Researcher: The target is a threonine/serine exporter family protein from Corynebacterium: MADNHVEFAQEANTALRFGMLLLSAGASSYRVIRAVKRCARSLGFDKADALVGFNTISCTFHHGEEFRTVSPRW

The starting antibody Fv, with heavy (HC) and light (LC) chains numbered sequentially, is: VH: QVQLVQSGAEMKKPGASVKVSCKASGYTFTSRLMHWVRQAPGQGLEWMGWINRYSGKTNYAQKFQDWVTMTRDTSINTAYMELRLRSDDTAVYYCARLLILSGGGITTDWGQGTLVTVSS VL: DIQMTQSPSFLSASVGDRVTITCRASQGIDLFLAWYQQKPGKAPKLLIYAAANLARGVPSRFGGSGSGTEFTLTISSLQPEDFATYYCQQFYDPPYTFGPGTKVEIK

Folding the sequences together gives this model.
């Protein structure tokens, strides 16, 4: 069992919540991407690569060699 | 309902070290970073650093870089902050999890605090 | 390091008053600011994250605003239980520094 999966999902969803707050407030895609990356860093991710679409964010999060892509609009 | 339970108060002399423990109780570890924050009596909050429990990596505020060591033991869900004490290190020391998504909202969890008193 | 300041250092107000506390950062920190309430003998409690968003379980009389370098915390109708010290904290870059605090006293 990997507690990493639960923590990873919780941390990723936190970073995405920051991004979605900005997106819903009309922030530019650039600002949203930067905010998601910075929030991810403050949560202990090594890297986050975000793509912003209409009312959606897709982001790949990294912890060392582990990575996952998360998108709330799947 | 994760609780952070810290070790008890300590009285020490300058030059001694203290090692404060912070045990996460509850279902599982809920975040990778454990932060340590201190507060001298009557003063504000001061961020000391974090440890990543997954990697063991640390990030210390410059002020503490040569004085603090943060470690963890994942087998018992416990983080440690060890500090070589100076006379002005009397403070309450907190462990904390910051920016946690729980119960549909963002929150923080803090230990109850550990008073370390440094007296000659 | 990013320096955080707060004003005022102390304020005294009556129940029902609108209270505003200001926090300033030495450089731009976008929305990466949190506000905490701390009562004597207790650990801090998160009030506001991302400059303007209420944390879990926080009463709606608390509100936050600002971005970049200047931020405010507002209590729209001060209650007796709001006697506390209030801290801002930036989480833009480590070290994740706190402001020096604002003590709110109820008349």
């Amino acid at each position: 069992m990997a507690d990493n999966h639960v923590e990873f999902a919780q941390e990723a969803n936190t970073a995405l919540r920051f991004g979605m707050l900005l997106l819903s407030a009309g922030a530019s895609s650039y600002r949203v991407i930067r905010a998601v990356k910075r929030c991810a860093r403050s949560l202990g991710f090594d890297k986050a690569d975000a793509l912003v679409g209409f009312n959606t964010i897709s982001c790949t999060f990294h912890h060392g060699e582990e990575f996952r892509t998360v998108s709330p609009r799947w | 309902q994760v609780q952070l339970v810290q070790s008890g108060a300590e009285m020490k002399k300058p030059g001694a070290s203290v090692k404060v423990s912070c045990k996460a109780s509850g279902y599982t570890f809920t975040s990778r970073l454990m932060h340590w924050v201190r507060q001298a009596p009557g003063q504000g909050l001061e961020w000391m650093g974090w440890i990543n429990r997954y990697s063991g990596k640390t990030n210390y505020a410059q002020k503490f870089q040569d004085w603090v060591t943060m470690t963890r033991d994942t087998s018992i869900n416990t983080a440690y902050m060890e500090l070589r004490l100076r006379s002005d290190d009397t403070a309450v020391y907190y462990c904390a999890r910051l920016l946690i998504l729980s119960g549909g909202g963002i929150t923080t969890d803090w230990g109850q605090g550990t008073l370390v008193t440094v007296s000659s | 390091d990013i320096q955080m300041t707060q004003s005022p250092s102390f304020l005294s107000a009556s129940v029902g008053d609108r209270v505003t506390i200001t926090c300033r950062a030495s450089q731009g920190i976008d929305l990466f600011l949190a506000w905490y309430q701390q009562k004597p003998g207790k650990a801090p409690k998160l009030l506001i994250y991302a400059a303007a968003n209420l944390a879990r379980g926080v009463p709606s009389r608390f509100g936050g605003s600002g971005s970049g370098t200047e931020f405010t915390l507002t209590i729209s109708s001060l209650q007796p239980e709001d006697f506390a010290t209030y801290y801002c904290q930036q989480f833009y870059d480590p070290p994740y520094t706190f402001g020096p605090g604002t003590k709110v006293e109820i008349k």

What is the site like?

Modeller: It is mostly helical. The target presents acidic E7 and E11, hydrophobic F18, L21 and L22, and basic R31, R34, R38 and R41. All structures and outcomes here are computed rather than measured.

Researcher: The first candidate is HC Y54→D/LC L31→R. The tyrosine rests against target N4, the leucine against L22. Is predicted binding weaker?

Modeller: Yes, far weaker, with no reliable pose. Arginine may suit hydrophobic L22 poorly, but either edit could be responsible.

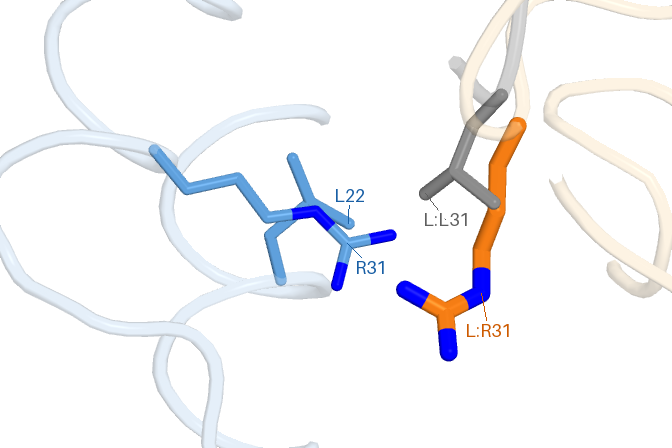
LC L31→R near target L22 and R31, with the old side chain gray, the new orange and target residues blue. The close-ups each come from a single predicted structure, whose polar contacts are dashed; the text counts only contacts that most of the models share.

Researcher: In HC K57→S/LC Y49→F, the lysine grazes target D46 and the tyrosine lies against R17 and F18. Would this beat the baseline?

Modeller: Probably not; it falls far short, and its placement is uncertain. Losing either the charge or the hydroxyl might matter.

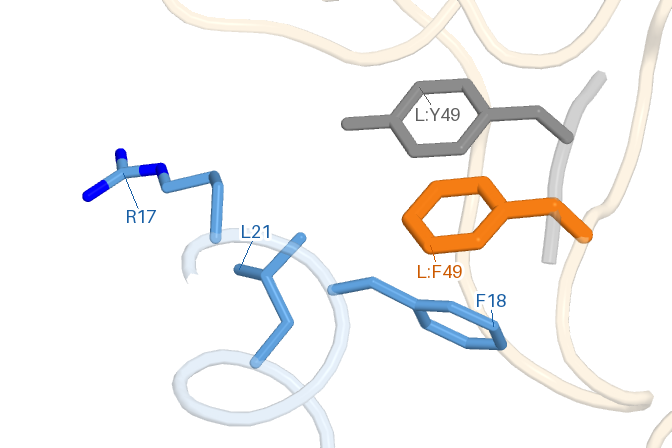
LC Y49→F with target R17, F18 and L21.

Researcher: HC I106 contacts target T14 and R17. What does I106→T do?

Modeller: It impairs predicted binding, leaving no dependable pose. Smaller, polar threonine probably covers that surface less well.

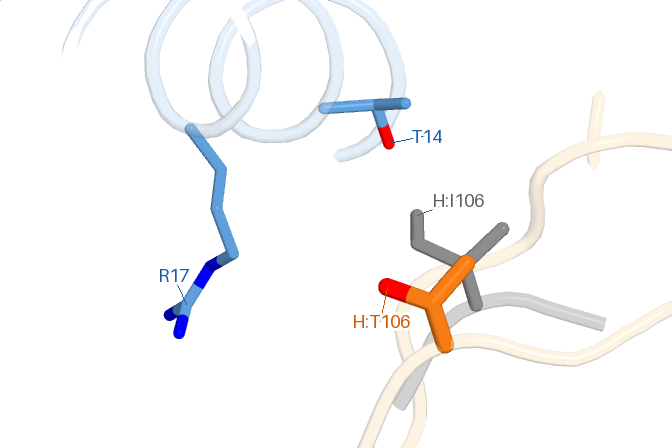
HC I106→T with target T14 and R17.

Researcher: Next is HC R32→Y/L99→V. The arginine salt-bridges target E11 and hydrogen-bonds to N4 and H63; the leucine skims T14, S42 and L43. Does binding improve?

Modeller: No, predicted binding declines sharply, and the pose is unresolved. Tyrosine's ring may fit this polar spot badly, though valine could contribute.

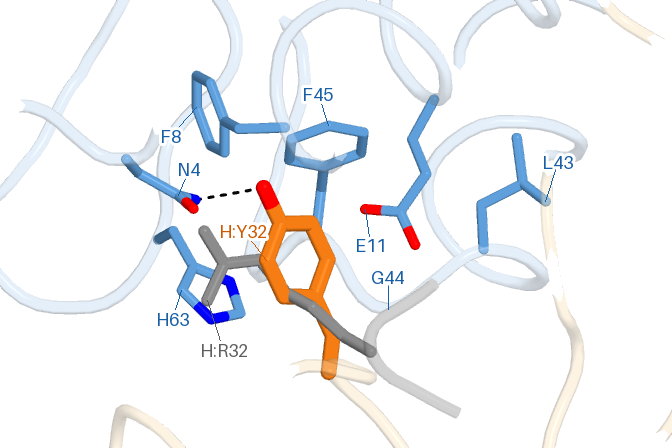
HC R32→Y with target N4, E11 and H63 among its neighbours.

Researcher: LC A50 touches target F18, while LC Y92 lies along R38 and hydrogen-bonds to R38 and R41. Would A50→D/Y92→D leave binding unaffected?

Modeller: No, it is expected to drop steeply, without a trustworthy pose. Charge beside F18 or the missing ring beside R38 could be costly.

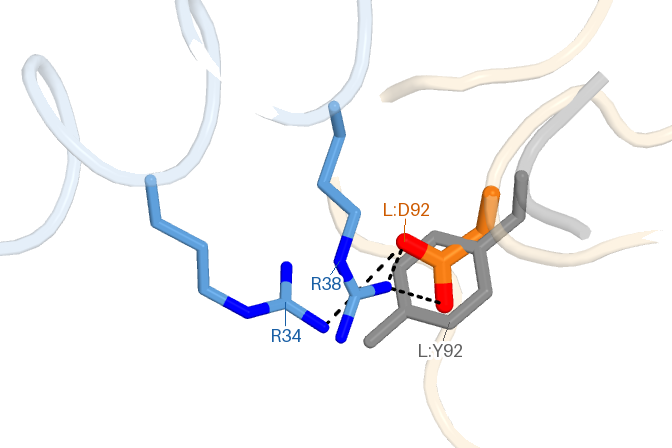
LC Y92→D with target R34 and R38.

Researcher: HC Y54→S/LC L31→N revisits the contacts with target N4 and L22. Does it weaken binding?

Modeller: Yes, in the prediction, and no clear pose emerges. Both edits give up nonpolar surface, which may explain it.

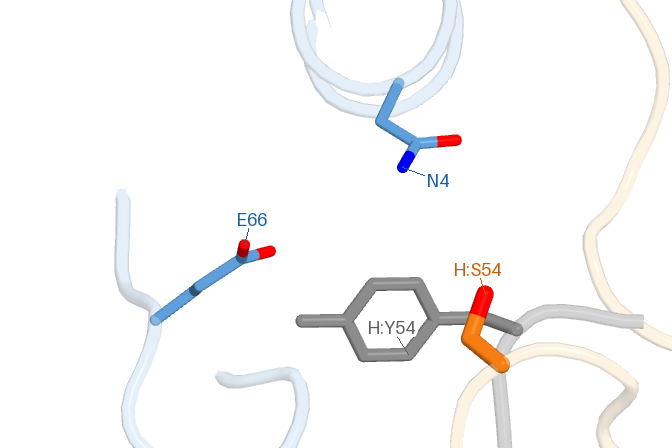
HC Y54→S with target N4 and E66.

Researcher: HC S102 has no lasting target contact. Would S102→E beat the baseline?

Modeller: Probably not; they would be about even, so it is not kept. Glutamate also finds no partner, although HC F29 now meets target E7.

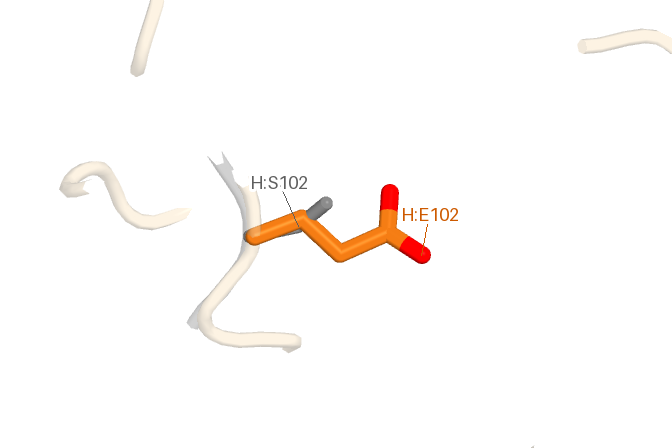
HC S102→E, with no target residue close enough to draw.

Researcher: What does LC A50→V do, given that the alanine sits against target F18?

Modeller: It impairs predicted binding and leaves the pose in doubt. There may be little room beyond a methyl group.

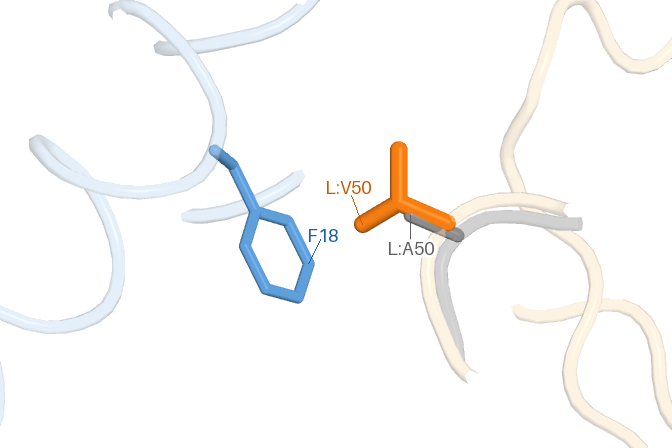
LC A50→V with target F18.

Researcher: HC S102→E/LC Y92→W changes the uninvolved serine and the tyrosine that engages target R38 and R41. Does it improve on the baseline?

Modeller: Yes, predicted binding improves, and this becomes the baseline. Tryptophan keeps the backbone hydrogen bonds and spans R34 and R38, while LC D30 gains a salt bridge to R34. Since S102→E alone is neutral, the likely cause is the broader ring, which suits arginine's flat charged group.

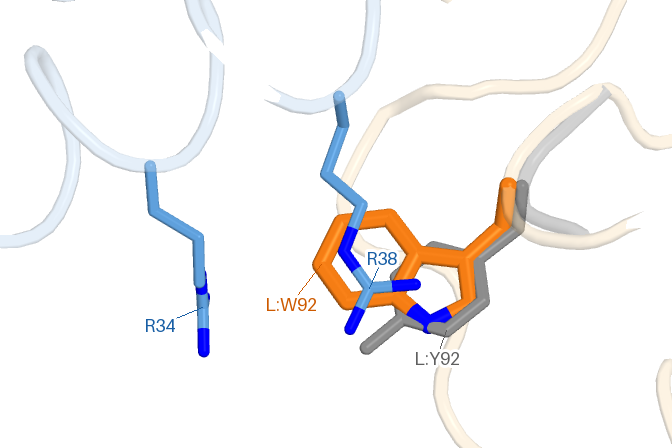
LC Y92→W with target R34 and R38.

Researcher: HC Y54 now contacts target N4 and hydrogen-bonds to E7; LC Y96 rests on S42. Is binding unaffected by HC Y54→F/LC Y96→R?

Modeller: No, predicted binding drops greatly. Phenylalanine loses hold of the target, arginine only brushes S42, and HC G104 loses its hydrogen bond to R17. Either missing tyrosine could matter.

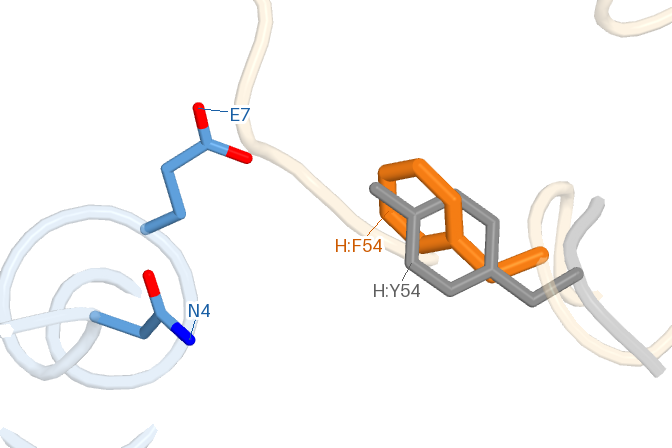
HC Y54→F with target N4 and E7.

Researcher: LC D30 salt-bridges target R31 and R34. Does D30→Y weaken binding?

Modeller: Yes, greatly in the prediction, with no credible pose. Those arginines probably need a negative partner.

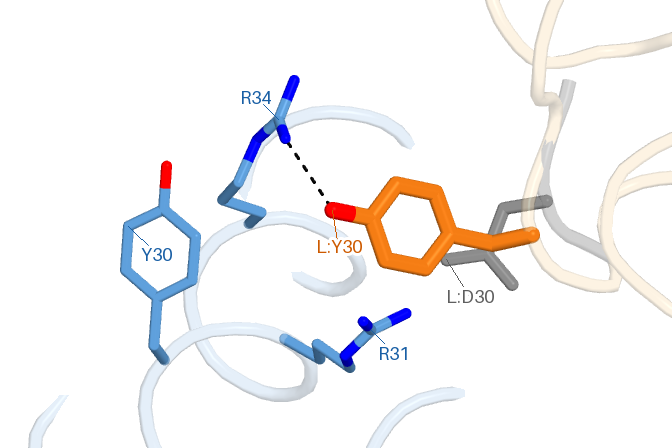
LC D30→Y with target Y30, R31 and R34.

Researcher: LC L31 touches target F18 and L22 in this baseline. Would L31→W do better?

Modeller: Probably not; it falls far short. Tryptophan keeps both contacts and adds A35, but LC F32 loses F18 and LC N53 loses L21. Its bulk seems to displace its neighbours.

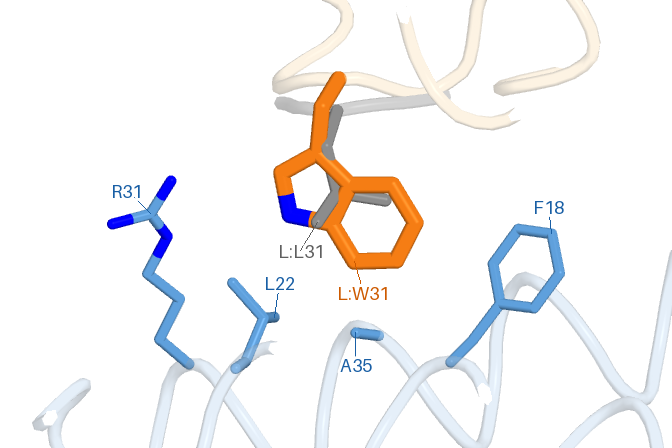
LC L31→W with target F18, L22, R31 and A35.

Researcher: LC A52 makes no steady contact, and LC W92 covers target R34 and R38. What does A52→L/W92→Y do?

Modeller: It severely impairs predicted binding. Leucine finds no partner, tyrosine misses R34, and LC D30 loses its bridge to R34. LC Y49 and F91 also lose interactions with R17 and F18. This fits a preference for tryptophan, though A52→L may share the blame.

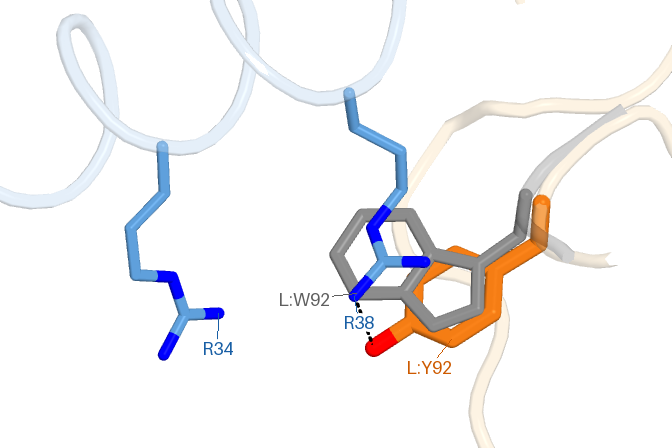
LC W92→Y with target R34 and R38.

Researcher: HC I106 now leans on target R17. Does I106→L improve binding?

Modeller: No, predicted binding is on a par, and isoleucine stays. Leucine contacts T14 and F18 instead, suggesting that similar hydrophobic bulk suffices.

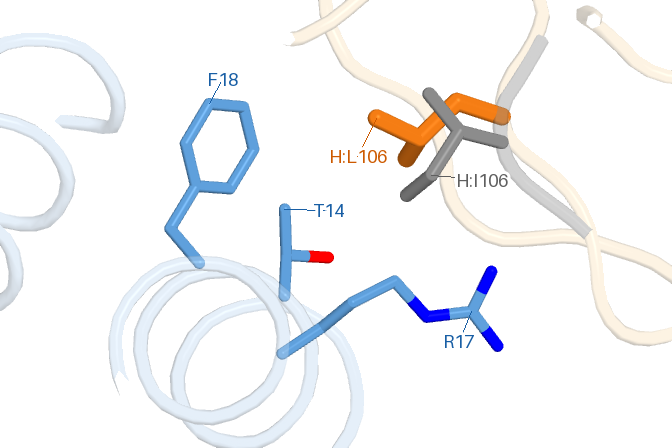
HC I106→L with target T14, R17 and F18.

Researcher: HC S31 grazes target E11, and LC F91 meets F18. Would HC S31→N/LC F91→L leave binding unchanged?

Modeller: No, a large drop is predicted. Asparagine only skims E11 and L43, while leucine leaves F18 and just brushes S42. LC L31 also loses F18. A disrupted aromatic cluster is plausible, though the edits aren't separated.

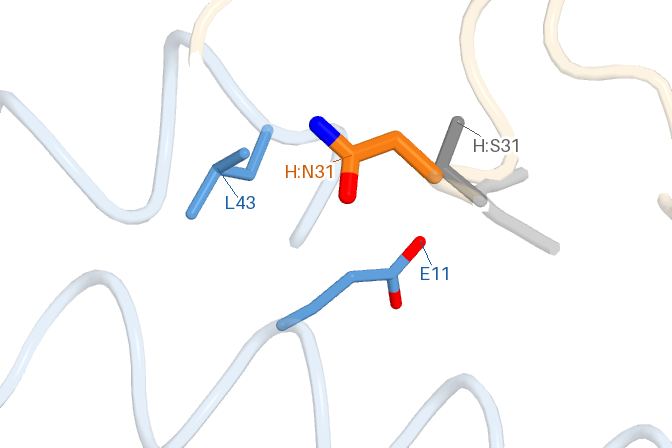
HC S31→N with target E11 and L43.

Researcher: HC Y54→R/LC N53→S replaces the tyrosine at target N4 and E7 and the asparagine against L21. Is binding weaker?

Modeller: No, it is predicted to be stronger, giving a new baseline. Arginine lies against N4 and hydrogen-bonds to it, serine has little contact with L21, and HC R32 settles against E7. Positive charge may suit this acidic region, but neither edit can be credited alone.

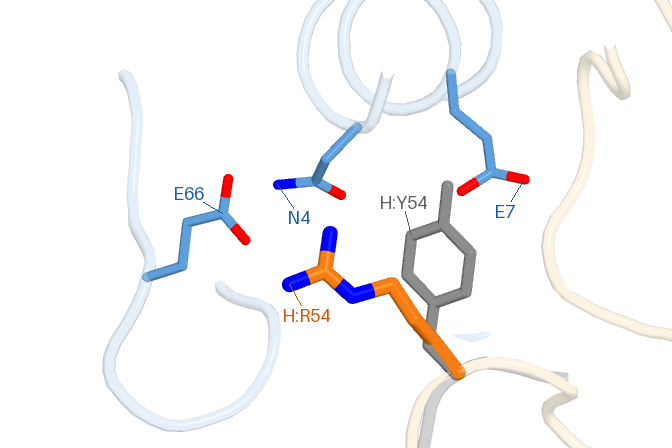
HC Y54→R with target N4, E7 and E66.

Researcher: LC L31 still touches target L22. Would L31→I beat the baseline?

Modeller: Most likely, yes, and it is carried forward. Isoleucine keeps the L22 contact, while HC R32 packs less against E7. The contacts don't explain the gain; the different branching may fit better.

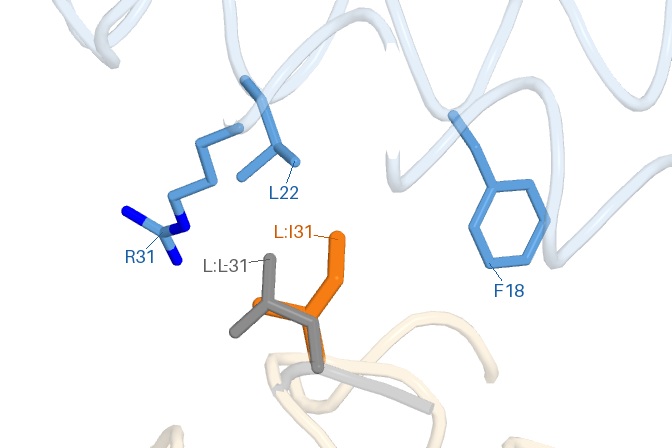
LC L31→I with target F18, L22 and R31.

Researcher: HC R32 salt-bridges target E7 and E11 and hydrogen-bonds to H63. What does R32→S do?

Modeller: It leaves predicted binding about unchanged, so arginine stays. Serine retains the backbone hydrogen bonds to E7 and E11 and also bonds to E11 and H63, while HC N52 gains a hydrogen bond to G44. These apparently offset the lost charge.

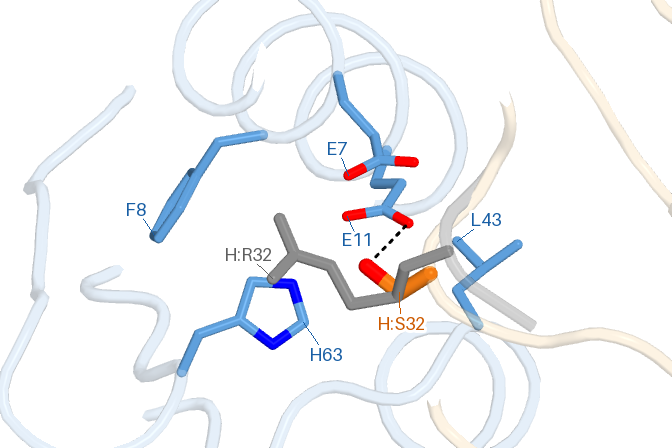
HC R32→S with target E7, F8, E11, L43 and H63.

Researcher: Which design is best overall?

Modeller: The one carrying HC Y54→R/S102→E and LC L31→I/N53→S/Y92→W. Its modelled interface is confident, and its predicted binding is far better than the start's: VH: QVQLVQSGAEMKKPGASVKVSCKASGYTFTSRLMHWVRQAPGQGLEWMGWINRRSGKTNYAQKFQDWVTMTRDTSINTAYMELRLRSDDTAVYYCARLLILEGGGITTDWGQGTLVTVSS VL: DIQMTQSPSFLSASVGDRVTITCRASQGIDIFLAWYQQKPGKAPKLLIYAAASLARGVPSRFGGSGSGTEFTLTISSLQPEDFATYYCQQFWDPPYTFGPGTKVEIK

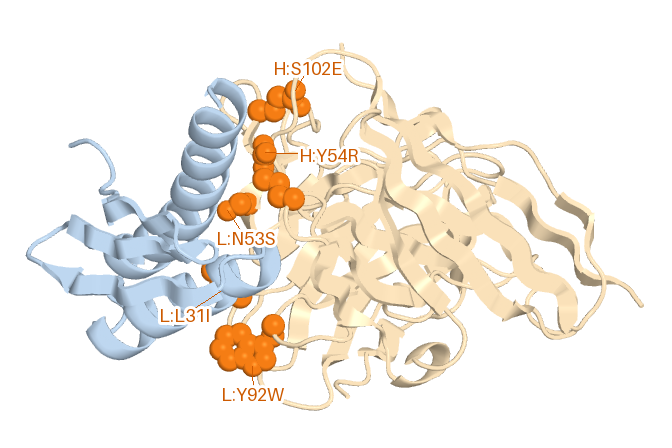
The final complex, with the target pale blue, the binder pale orange and changed side chains as orange spheres.

Researcher: What does this target want from a binder?

Modeller: At its basic patch, the predictions favor acidic LC D30 and D93 flanking W92, whose ring covers R34 and R38. Around target F18, they favor aromatic LC F32, Y49 and F91 with a small A50. Medium hydrophobic side chains suit the nearby surface: isoleucine at LC 31, and isoleucine or leucine at HC 106.

Near target N4, E7 and E11, they favor hydrogen-bond donors such as HC R53, R54 and R32, although serine serves at 32. They argue against extra bulk at LC 31 or 50, threonine at HC 106 and losing the charge at LC 30.